The target is a ribosomal protein eL8/eL30/eS12/Gadd45 domain-containing protein from Eubacteriales.

Target sequence: MNEKERLLSFLGIARRAQKLSMGADAAQEAMQKGKTKLLLLASDLSERSERSARAAAQAASTPVLPAGVTMDEIAFSVGKRTGILAVNDSGFAGKLRAMLEEAAPAGMTEEVDSIDD

Starting minibinder sequence: DDEPLERLKKYIDILREYVDPEFREEFDELSERFINKFNAKGADSEDDVMDYLLEFFEEFMSIVRRRRRRRQ

A model of the two together, with the target as the first chain:
């Protein structure tokens, strides 16, 4: 099983365990309630949706990582096409973070190309 | 501050609530074997817990698929 398949499988398990909030509204609610341990963003999420999700996560002090998978890949795994996933369990969040940080070598994502705003 | 074995059991208990009742006996039998294997191996990290959970669940789904074929 490759890294992407493992990631998607863990997302599917987290969903079945009721530890995944899917979509912008559900994720925002979970973050506002302090339940979310990690916010994941799909690789093809719109710029506007990404800015909104990151702002909500910052307000809730919720860490954010790019998931490295598309909304279609997420839909296949969790049954809902969405670009925003809130992981509401420390065990799943910790494993997902470890998988994603190992896949992103140091320095590749550090300078996110933020337009000077 | 849970030990790795107790964390595995907690995740399995959560998943069990969402298993179709007709497969719960198979779920319980398989989970007991995985819990015993995990305990005997002496796993020492959160990564081992989540790896075991993934392997367990994939094997369970294989059992579910085989049972559904027998109904044909």
């Amino acid at each position: 099983m490759n890294e992407k398949e493992r990631l998607l499988s863990f997302l599917g398990i987290a969903r079945r365990a009721q530890k995944l909030s899917m979509g912008a509204d559900a994720a925002q609610e979970a973050m506002q309630k302090g339940k979310t341990k990690l916010l994941l963003l799909a690789s093809d999420l719109s710029e506007r949706s990404e800015r909104s999700a990151r702002a909500a996560a910052q307000a809730a002090s919720t860490p954010v990582l790019p998931a490295g998978v598309t909304m279609d890949e997420i839909a296949f795994s969790v049954g809902k096409r969405t670009g925003i996933l809130a992981v509401n369990d420390s065990g799943f969040a910790g494993k997902l973070r470890a998988m994603l940080e190992e896949a992103a070598p140091a320095g590749m994502t550090e300078e996110v190309d933020s337009i000077d705003d | 501050d849970d030990e790795p074995l107790e964390r595995l059991k907690k995740y399995i208990d959560i998943l069990r609530e969402y298993v179709d009742p007709e497969f719960r006996e198979e779920f319980d039998e398989l989970s007991e074997r995985f819990i015993n294997k995990f305990n005997a191996k002496g796993a020492d990290s959160e990564d081992d817990v989540m790896d075991y959970l993934l392997e367990f669940f994939e094997e369970f789904m294989s059992i579910v698929r085989r049972r559904r074929r027998r109904r044909q």

All structures and binding effects here are computed rather than measured, and may be mistaken.

What happens with valine in place of Ile14 and arginine in place of Glu46? These binder residues rest against the target's Ala17 and Gly91, respectively. The variant scores below the starting design, which remains the reference, meaning the best design so far. The model cannot place it reliably on the target, so neither mutation can be singled out.

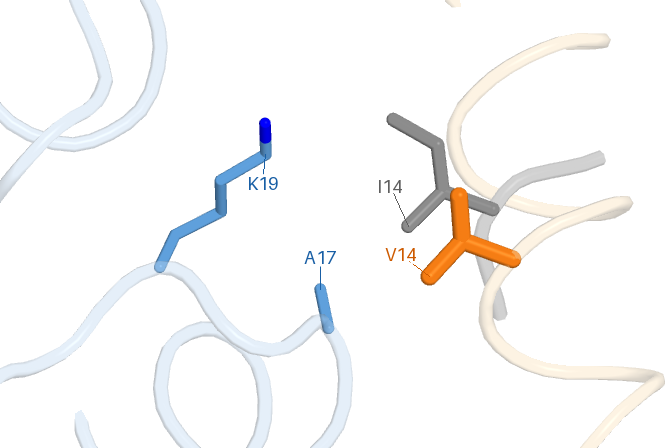
Valine in place of Ile14 near target Ala17 and Lys19, with the old side chain gray, the new one orange and target residues blue. Dashes in these pictures mark polar contacts in a single prediction; some don't hold up in repeat predictions, and the text doesn't count them.

How does the binder take tyrosine in place of Leu53 and glutamine in place of Leu54? These third-helix leucines touch the target's Phe92 and Phe10, respectively. The modelled interaction gets far weaker, and no convincing complex emerges. Adding bulk and polar groups against two greasy rings may spoil the fit.

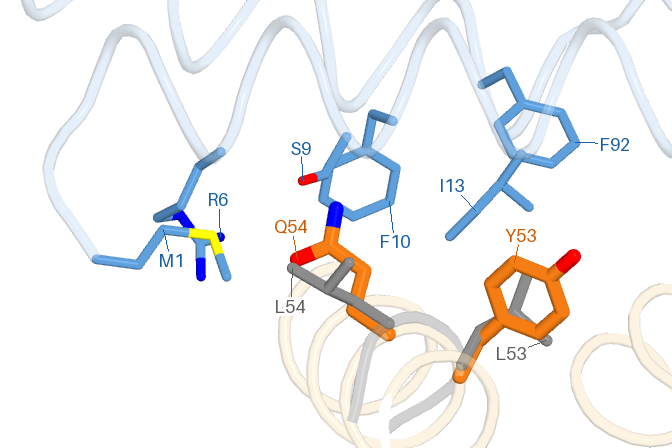
Tyrosine in place of Leu53 and glutamine in place of Leu54, overlaid on the earlier pose near target Phe10, Ile13 and Phe92.

What about histidine in place of Phe57, which lies against the target's Ile13 and Arg16? This mutation outperforms the reference in silico and is carried forward. His57 still touches Ile13 and adds a hydrogen bond to target Ser9, suggesting that the site has room for a polar ring.

The binder also shifts. Its Tyr11 reaches target Ala17, Leu54 reaches target Met99, and Glu58 forms a salt bridge with target Arg6. Meanwhile, Tyr11 and Tyr18 stop leaning on the target's Asp89 and Gln18, respectively. The gain may come from this whole rearrangement.

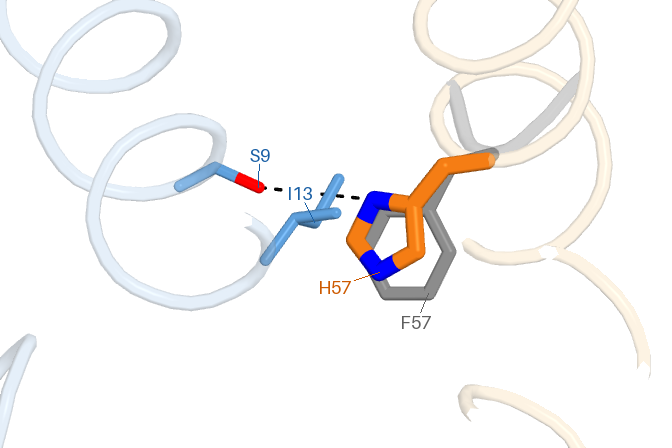
Histidine in place of Phe57 near target Ser9 and Ile13, with the old binder overlaid on the new pose.

What follows from phenylalanine in place of Tyr11 and glycine in place of Leu15? On the binder's first helix, Tyr11 meets target Ala17 and Phe92, while Leu15 meets target Ile13. By the model, the variant is much less likely to bind, and its placement is uncertain. Glycine removes a hydrophobic side chain and tends to loosen helices, although the missing tyrosine hydroxyl could matter too.

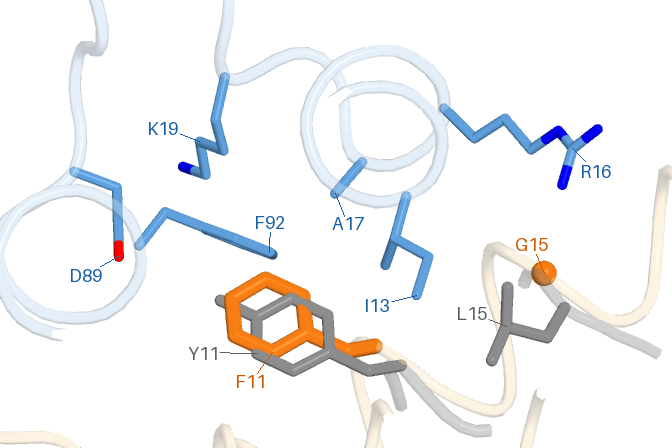
Phenylalanine in place of Tyr11 and glycine in place of Leu15, near target Ile13, Ala17 and Phe92.

How do aspartate in place of Leu54 and alanine in place of Arg71 fare? Leu54 touches target Phe10 and Met99, while Arg71 has no lasting contact. The pair scores above the reference and replaces it. Asp54 stays against Phe10 and forms salt bridges with target Arg6 and Lys95. Those flanking positive charges plausibly let an acid sit beside a hydrophobic patch, though Ala71 may also contribute.

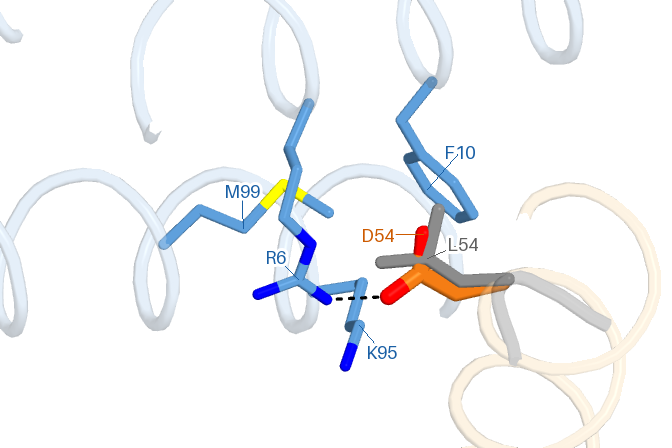
Aspartate in place of Leu54 among target Arg6, Phe10, Lys95 and Met99.

What comes of phenylalanine in place of Leu15 and tyrosine in place of Asp51? Leu15 sits against target Ile13 and Arg16, and Asp51 pairs with target Lys95. This trial underperforms badly in silico and yields no dependable structure. Tyrosine cannot supply the salt bridge, and either new ring might crowd the interface.

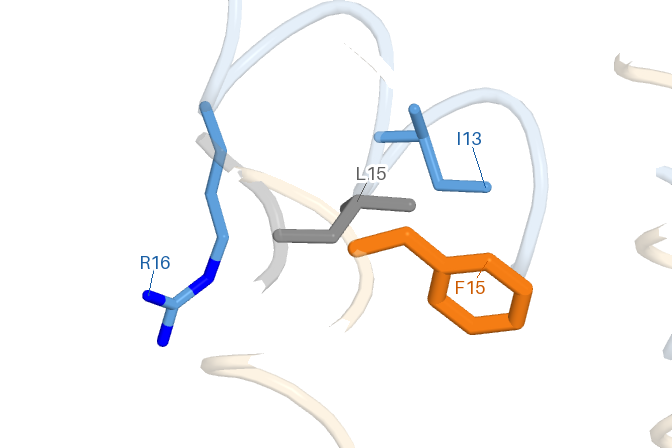
Phenylalanine in place of Leu15 beside target Ile13 and Arg16.

What does tryptophan in place of Glu46 do? The glutamate touches target Gly91 and lies near another negative charge, target Asp89. The modelled interaction becomes much weaker, with no clear docking position. Although the mutation removes a possible repulsion, the large ring probably fits poorly so close to the target's backbone.

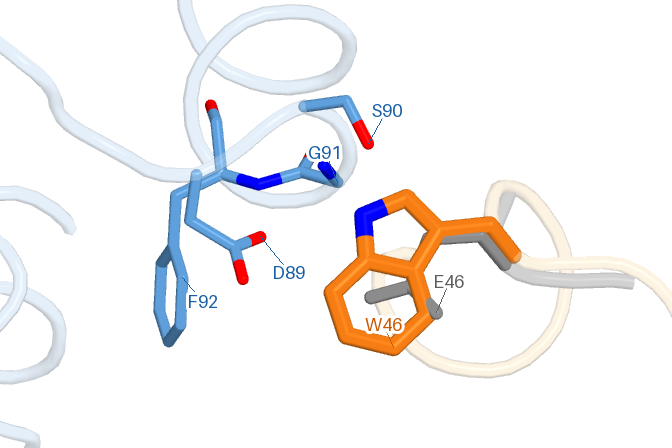
Tryptophan in place of Glu46, overlaid on the earlier pose near target Asp89, Gly91 and Phe92.

Where do leucine in place of Asp54 and leucine in place of Glu58 lead? Asp54 touches target Phe10 and bridges to Arg6 and Lys95, while Glu58 rests on target Met1. The variant is more likely to bind, by the model, and becomes the reference.

Leu54 again covers target Phe10 and Met99, Leu58 lies along target Met1 and Arg6, and the binder's Glu55 takes over the salt bridge to Arg6. The combination seems to gain hydrophobic contact while keeping that charge paired. It does not show that leucine alone beats aspartate at position 54.

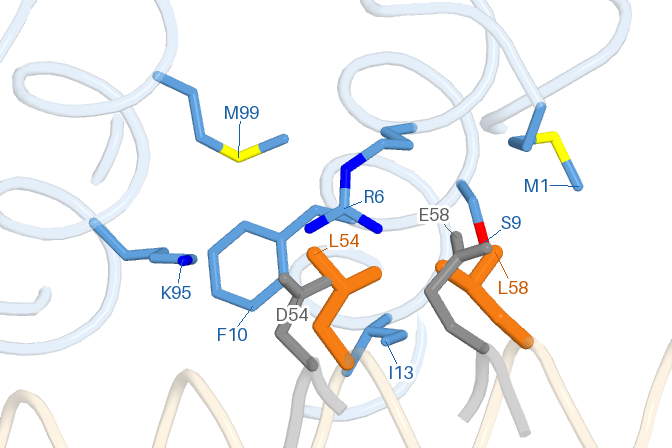
Leucine in place of both Asp54 and Glu58, near target Met1, Arg6, Phe10 and Met99.

Does anything change with serine in place of Asp44, a binder loop residue with no regular partner on the target? The variant scores about level with the reference and is not kept. Ser44 finds no partner either, which probably explains the tie.

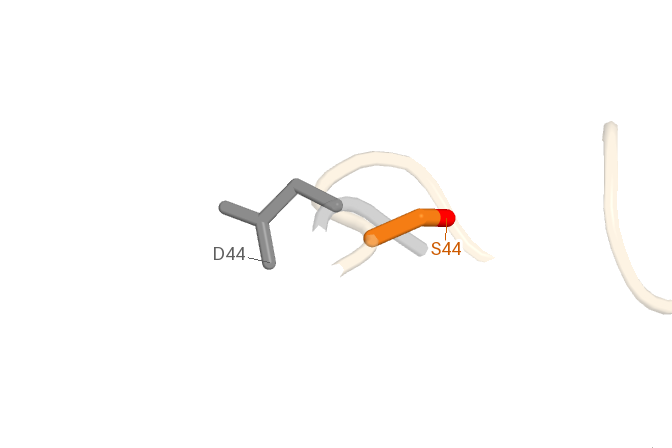
Serine in place of Asp44, with no target residue close enough to show.

What is the effect of tryptophan in place of Tyr11 and valine in place of Leu53? Both old residues touch target Phe92, with Tyr11 also on target Ala17 and Leu53 on target Ile13. The pair scores far below the reference, and the model settles on no trustworthy arrangement. Enlarging one side chain while shortening the other may disrupt their shared fit around Phe92.

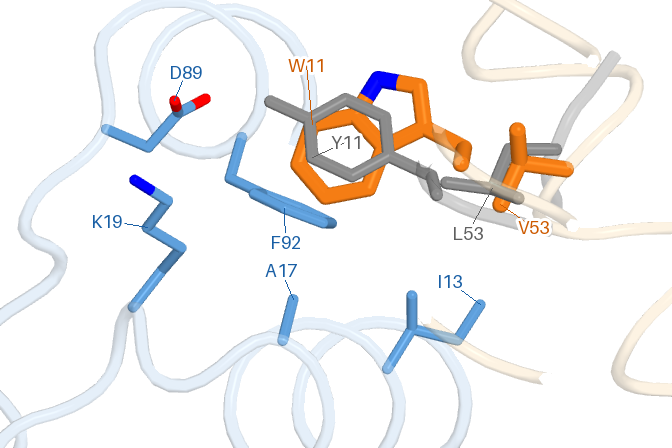
Tryptophan in place of Tyr11 and valine in place of Leu53, near target Ile13, Ala17 and Phe92.

How about glutamate in place of Asp51 and isoleucine in place of Leu58? Asp51 pairs with target Lys95, and Leu58 touches target Met1 and Arg6. The modelled interaction gets far weaker. Ile58 keeps only Met1, yet Glu51 bridges to both Arg6 and Lys95, and binder Tyr11 gains a hydrogen bond to target Asp89. These contacts do not explain so large a drop.

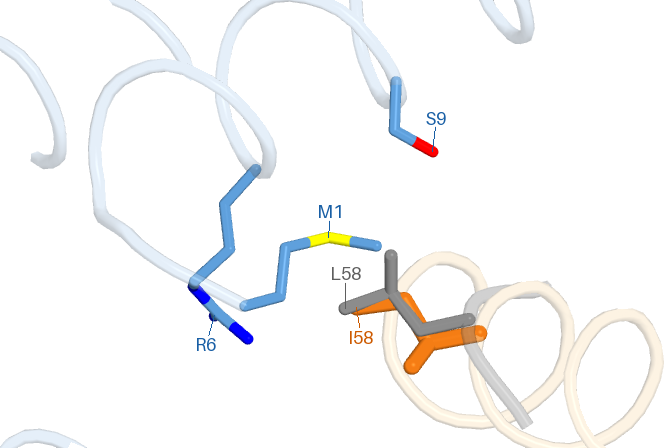
Isoleucine in place of Leu58 near target Met1, Arg6 and Ser9.

What results from glutamate in place of Arg7 and tyrosine in place of His57? Arg7 only grazes target Asp89, while His57 touches target Ile13 and now hydrogen-bonds to target Arg16. In silico it is roughly a draw, so the reference stands. Glu7 makes no consistent contact, and Tyr57 leans on target Ser9 and Ile13, perhaps offsetting the lost hydrogen bond.

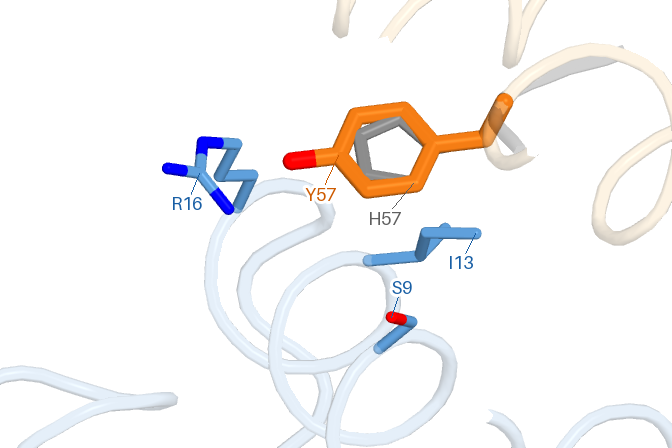
Tyrosine in place of His57 near target Ser9, Ile13 and Arg16.

How does the model judge arginine in place of Leu53 and tyrosine in place of Leu54? Leu53 covers target Ile13 and Phe92, and Leu54 covers target Phe10 and Met99. It finds the variant much less likely to bind and offers no reliable complex. Burying a charge at position 53 is a plausible cost, but the tyrosine may share the blame.

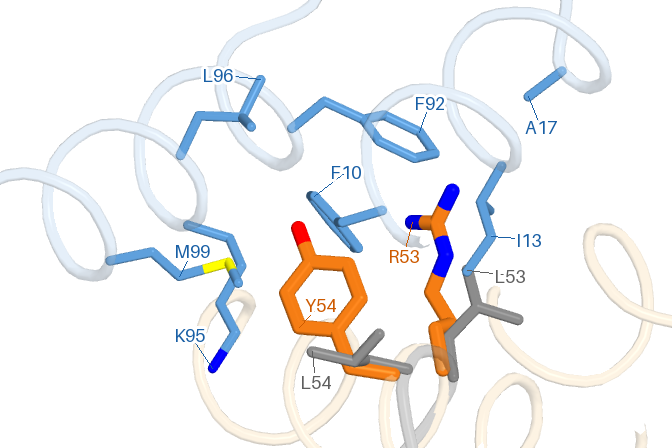
Arginine in place of Leu53 and tyrosine in place of Leu54, overlaid on the earlier pose near target Phe10, Ile13, Phe92 and Met99.

What happens with glycine in place of Asp20 and tyrosine in place of His57? Asp20 sits in a loop without a stable target contact, while His57 engages target Ile13 and Arg16. The modelled interaction is essentially unchanged, and neither mutation is kept. Gly20 gains no partner, and Tyr57 again meets target Ser9 and Ile13, suggesting that either polar ring serves here.

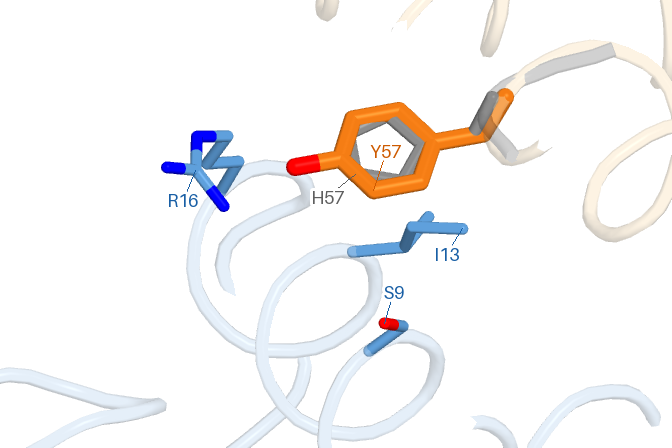
Tyrosine in place of His57 alongside target Ser9, Ile13 and Arg16.

What do phenylalanine in place of Tyr18 and isoleucine in place of Leu58 bring? Tyr18 rests on target Arg16, and Leu58 on target Met1 and Arg6. The variant scores on a par with the reference, which stays. Both new residues preserve those contacts, so the Tyr18 hydroxyl looks dispensable. Since Ile58 is tolerated here, its earlier setback probably involves Glu51, alone or in combination.

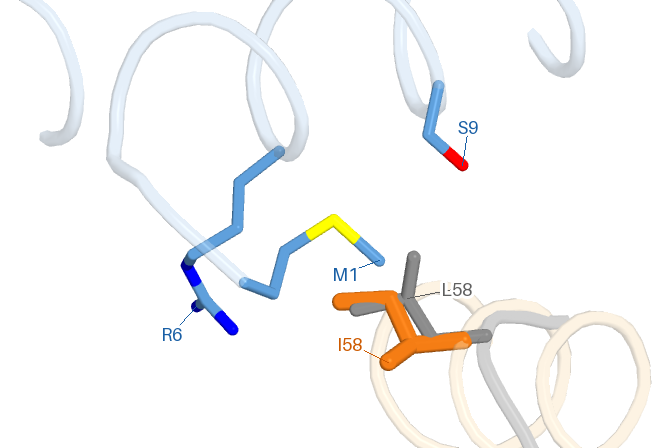
Isoleucine in place of Leu58 beside target Met1, Arg6 and Ser9.

How do tryptophan in place of Leu15 and phenylalanine in place of Leu54 compare? Leu15 contacts target Ile13 and Arg16, and Leu54 contacts target Phe10 and Met99. The pair underperforms by a wide margin in silico, leaving the binder's position unresolved. Both replacements are hydrophobic, so size or shape is the likelier problem.

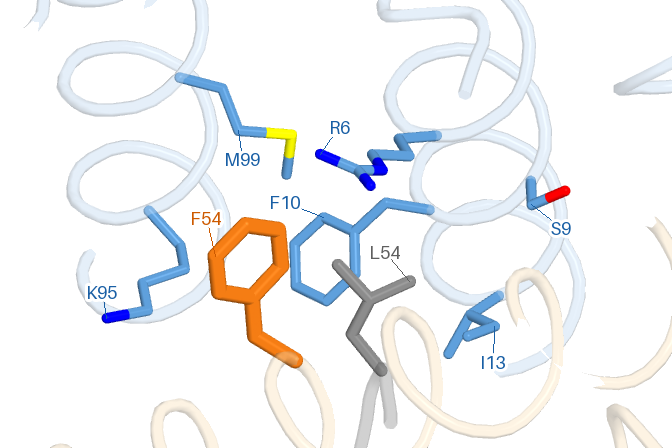
Phenylalanine in place of Leu54 near target Phe10, Lys95 and Met99.

What about glutamine in place of Tyr18 and tryptophan in place of Leu54? Tyr18 lies along target Arg16, and Leu54 against target Phe10 and Met99. This trial scores below the reference. Binder Gln18 only brushes the target's Arg16 and Gln18, while Trp54 keeps the leucine's partners and adds target Arg6 and Ser9.

Elsewhere, binder Tyr11 moves from target Ala17 to Asp89, and binder Leu15 picks up Ala17. Leu53 loses target Ile13, and Glu55 loses its salt bridge to target Arg6. The big ring may win its contacts at its neighbours' expense.

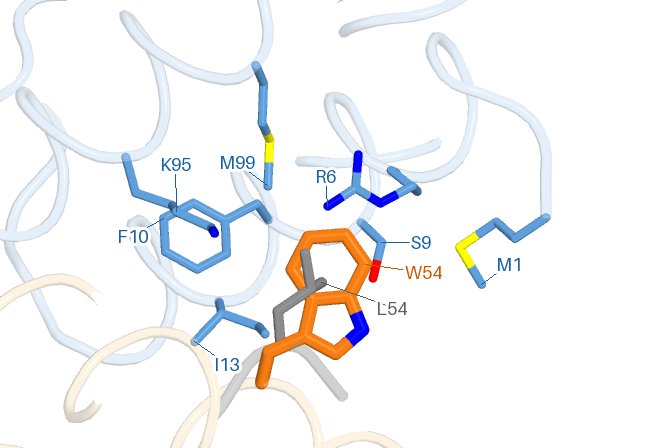
Tryptophan in place of Leu54 near target Arg6, Ser9, Phe10 and Met99.

What follows from serine in place of Lys37 and isoleucine in place of Asn39? Both sit on the binder's second helix, with no sustained target contact. The variant outperforms the reference in silico, and both mutations are kept. The new residues do not engage the target either, so contacts cannot explain the gain. An effect on the binder's own fold is possible.

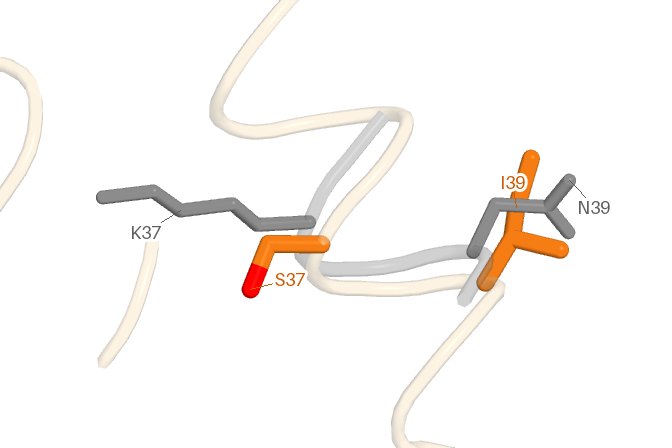
Serine in place of Lys37 and isoleucine in place of Asn39, with no target residue near enough to draw.

What comes of leucine in place of Met50 and valine in place of Leu58? Met50 nestles among target Phe10, Gly91, Phe92 and Lys95, while Leu58 meets target Met1 and Arg6. The modelled interaction gets much weaker. Leu50 keeps the same partners, but Val58 loses Arg6 and binder Leu53 loses Phe92. Leu54 gains target Lys95, and His57 hydrogen-bonds to target Ser9. The shorter, branched side chains may fit less snugly, though their effects cannot be separated.

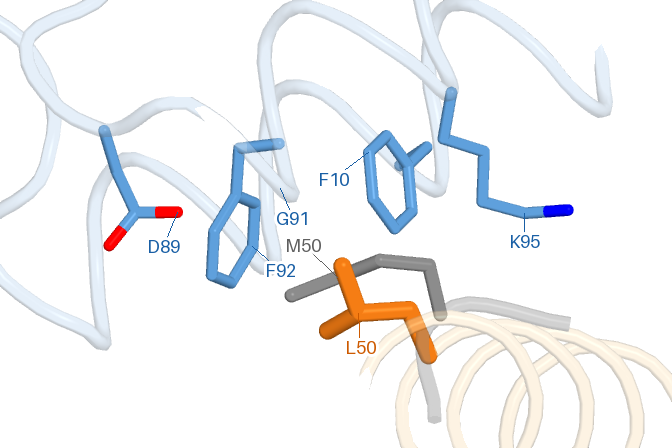
Leucine in place of Met50 among target Phe10, Gly91, Phe92 and Lys95.

The best design overall carries Ser37, Ile39, His57, Leu58 and Ala71, with Leu54 restored. It scores far above the starting design, and the model is confident of its interface.

Final sequence: DDEPLERLKKYIDILREYVDPEFREEFDELSERFINSFIAKGADSEDDVMDYLLEFHLEFMSIVRRRRRRAQ

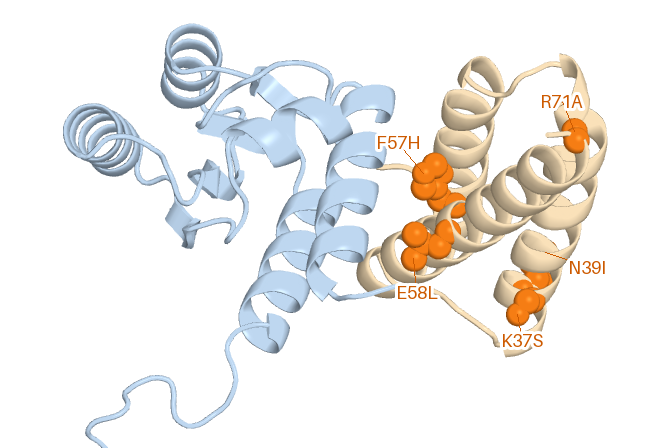
The whole final complex, with the target pale blue, the binder pale orange and side chains that differ from the start as orange spheres.

For this target, the predictions favor a hydrophobic centre of moderately sized side chains: binder Met50, Leu53 and Leu54 over the target's Phe10, Ile13, Phe92 and Met99. Aspartate also appears workable at position 54, where it reaches positive charges. On the first helix, Tyr11 and Ile14 cover target Ala17, while Leu15 and an aromatic ring at position 18 lie against target Arg16.

Around that centre, they favor histidine or tyrosine at position 57 by target Ile13, leucine or isoleucine at 58 by target Met1 and Arg6, and the acids Asp51 and Glu55 opposite target Lys95 and Arg6. They argue against tryptophan at 46. With less certainty, because the mutations come in pairs, they also discourage bulky rings at 15 and 54, glycine at 15, and replacing Tyr11, Met50, Asp51 or Leu53, even with similar residues.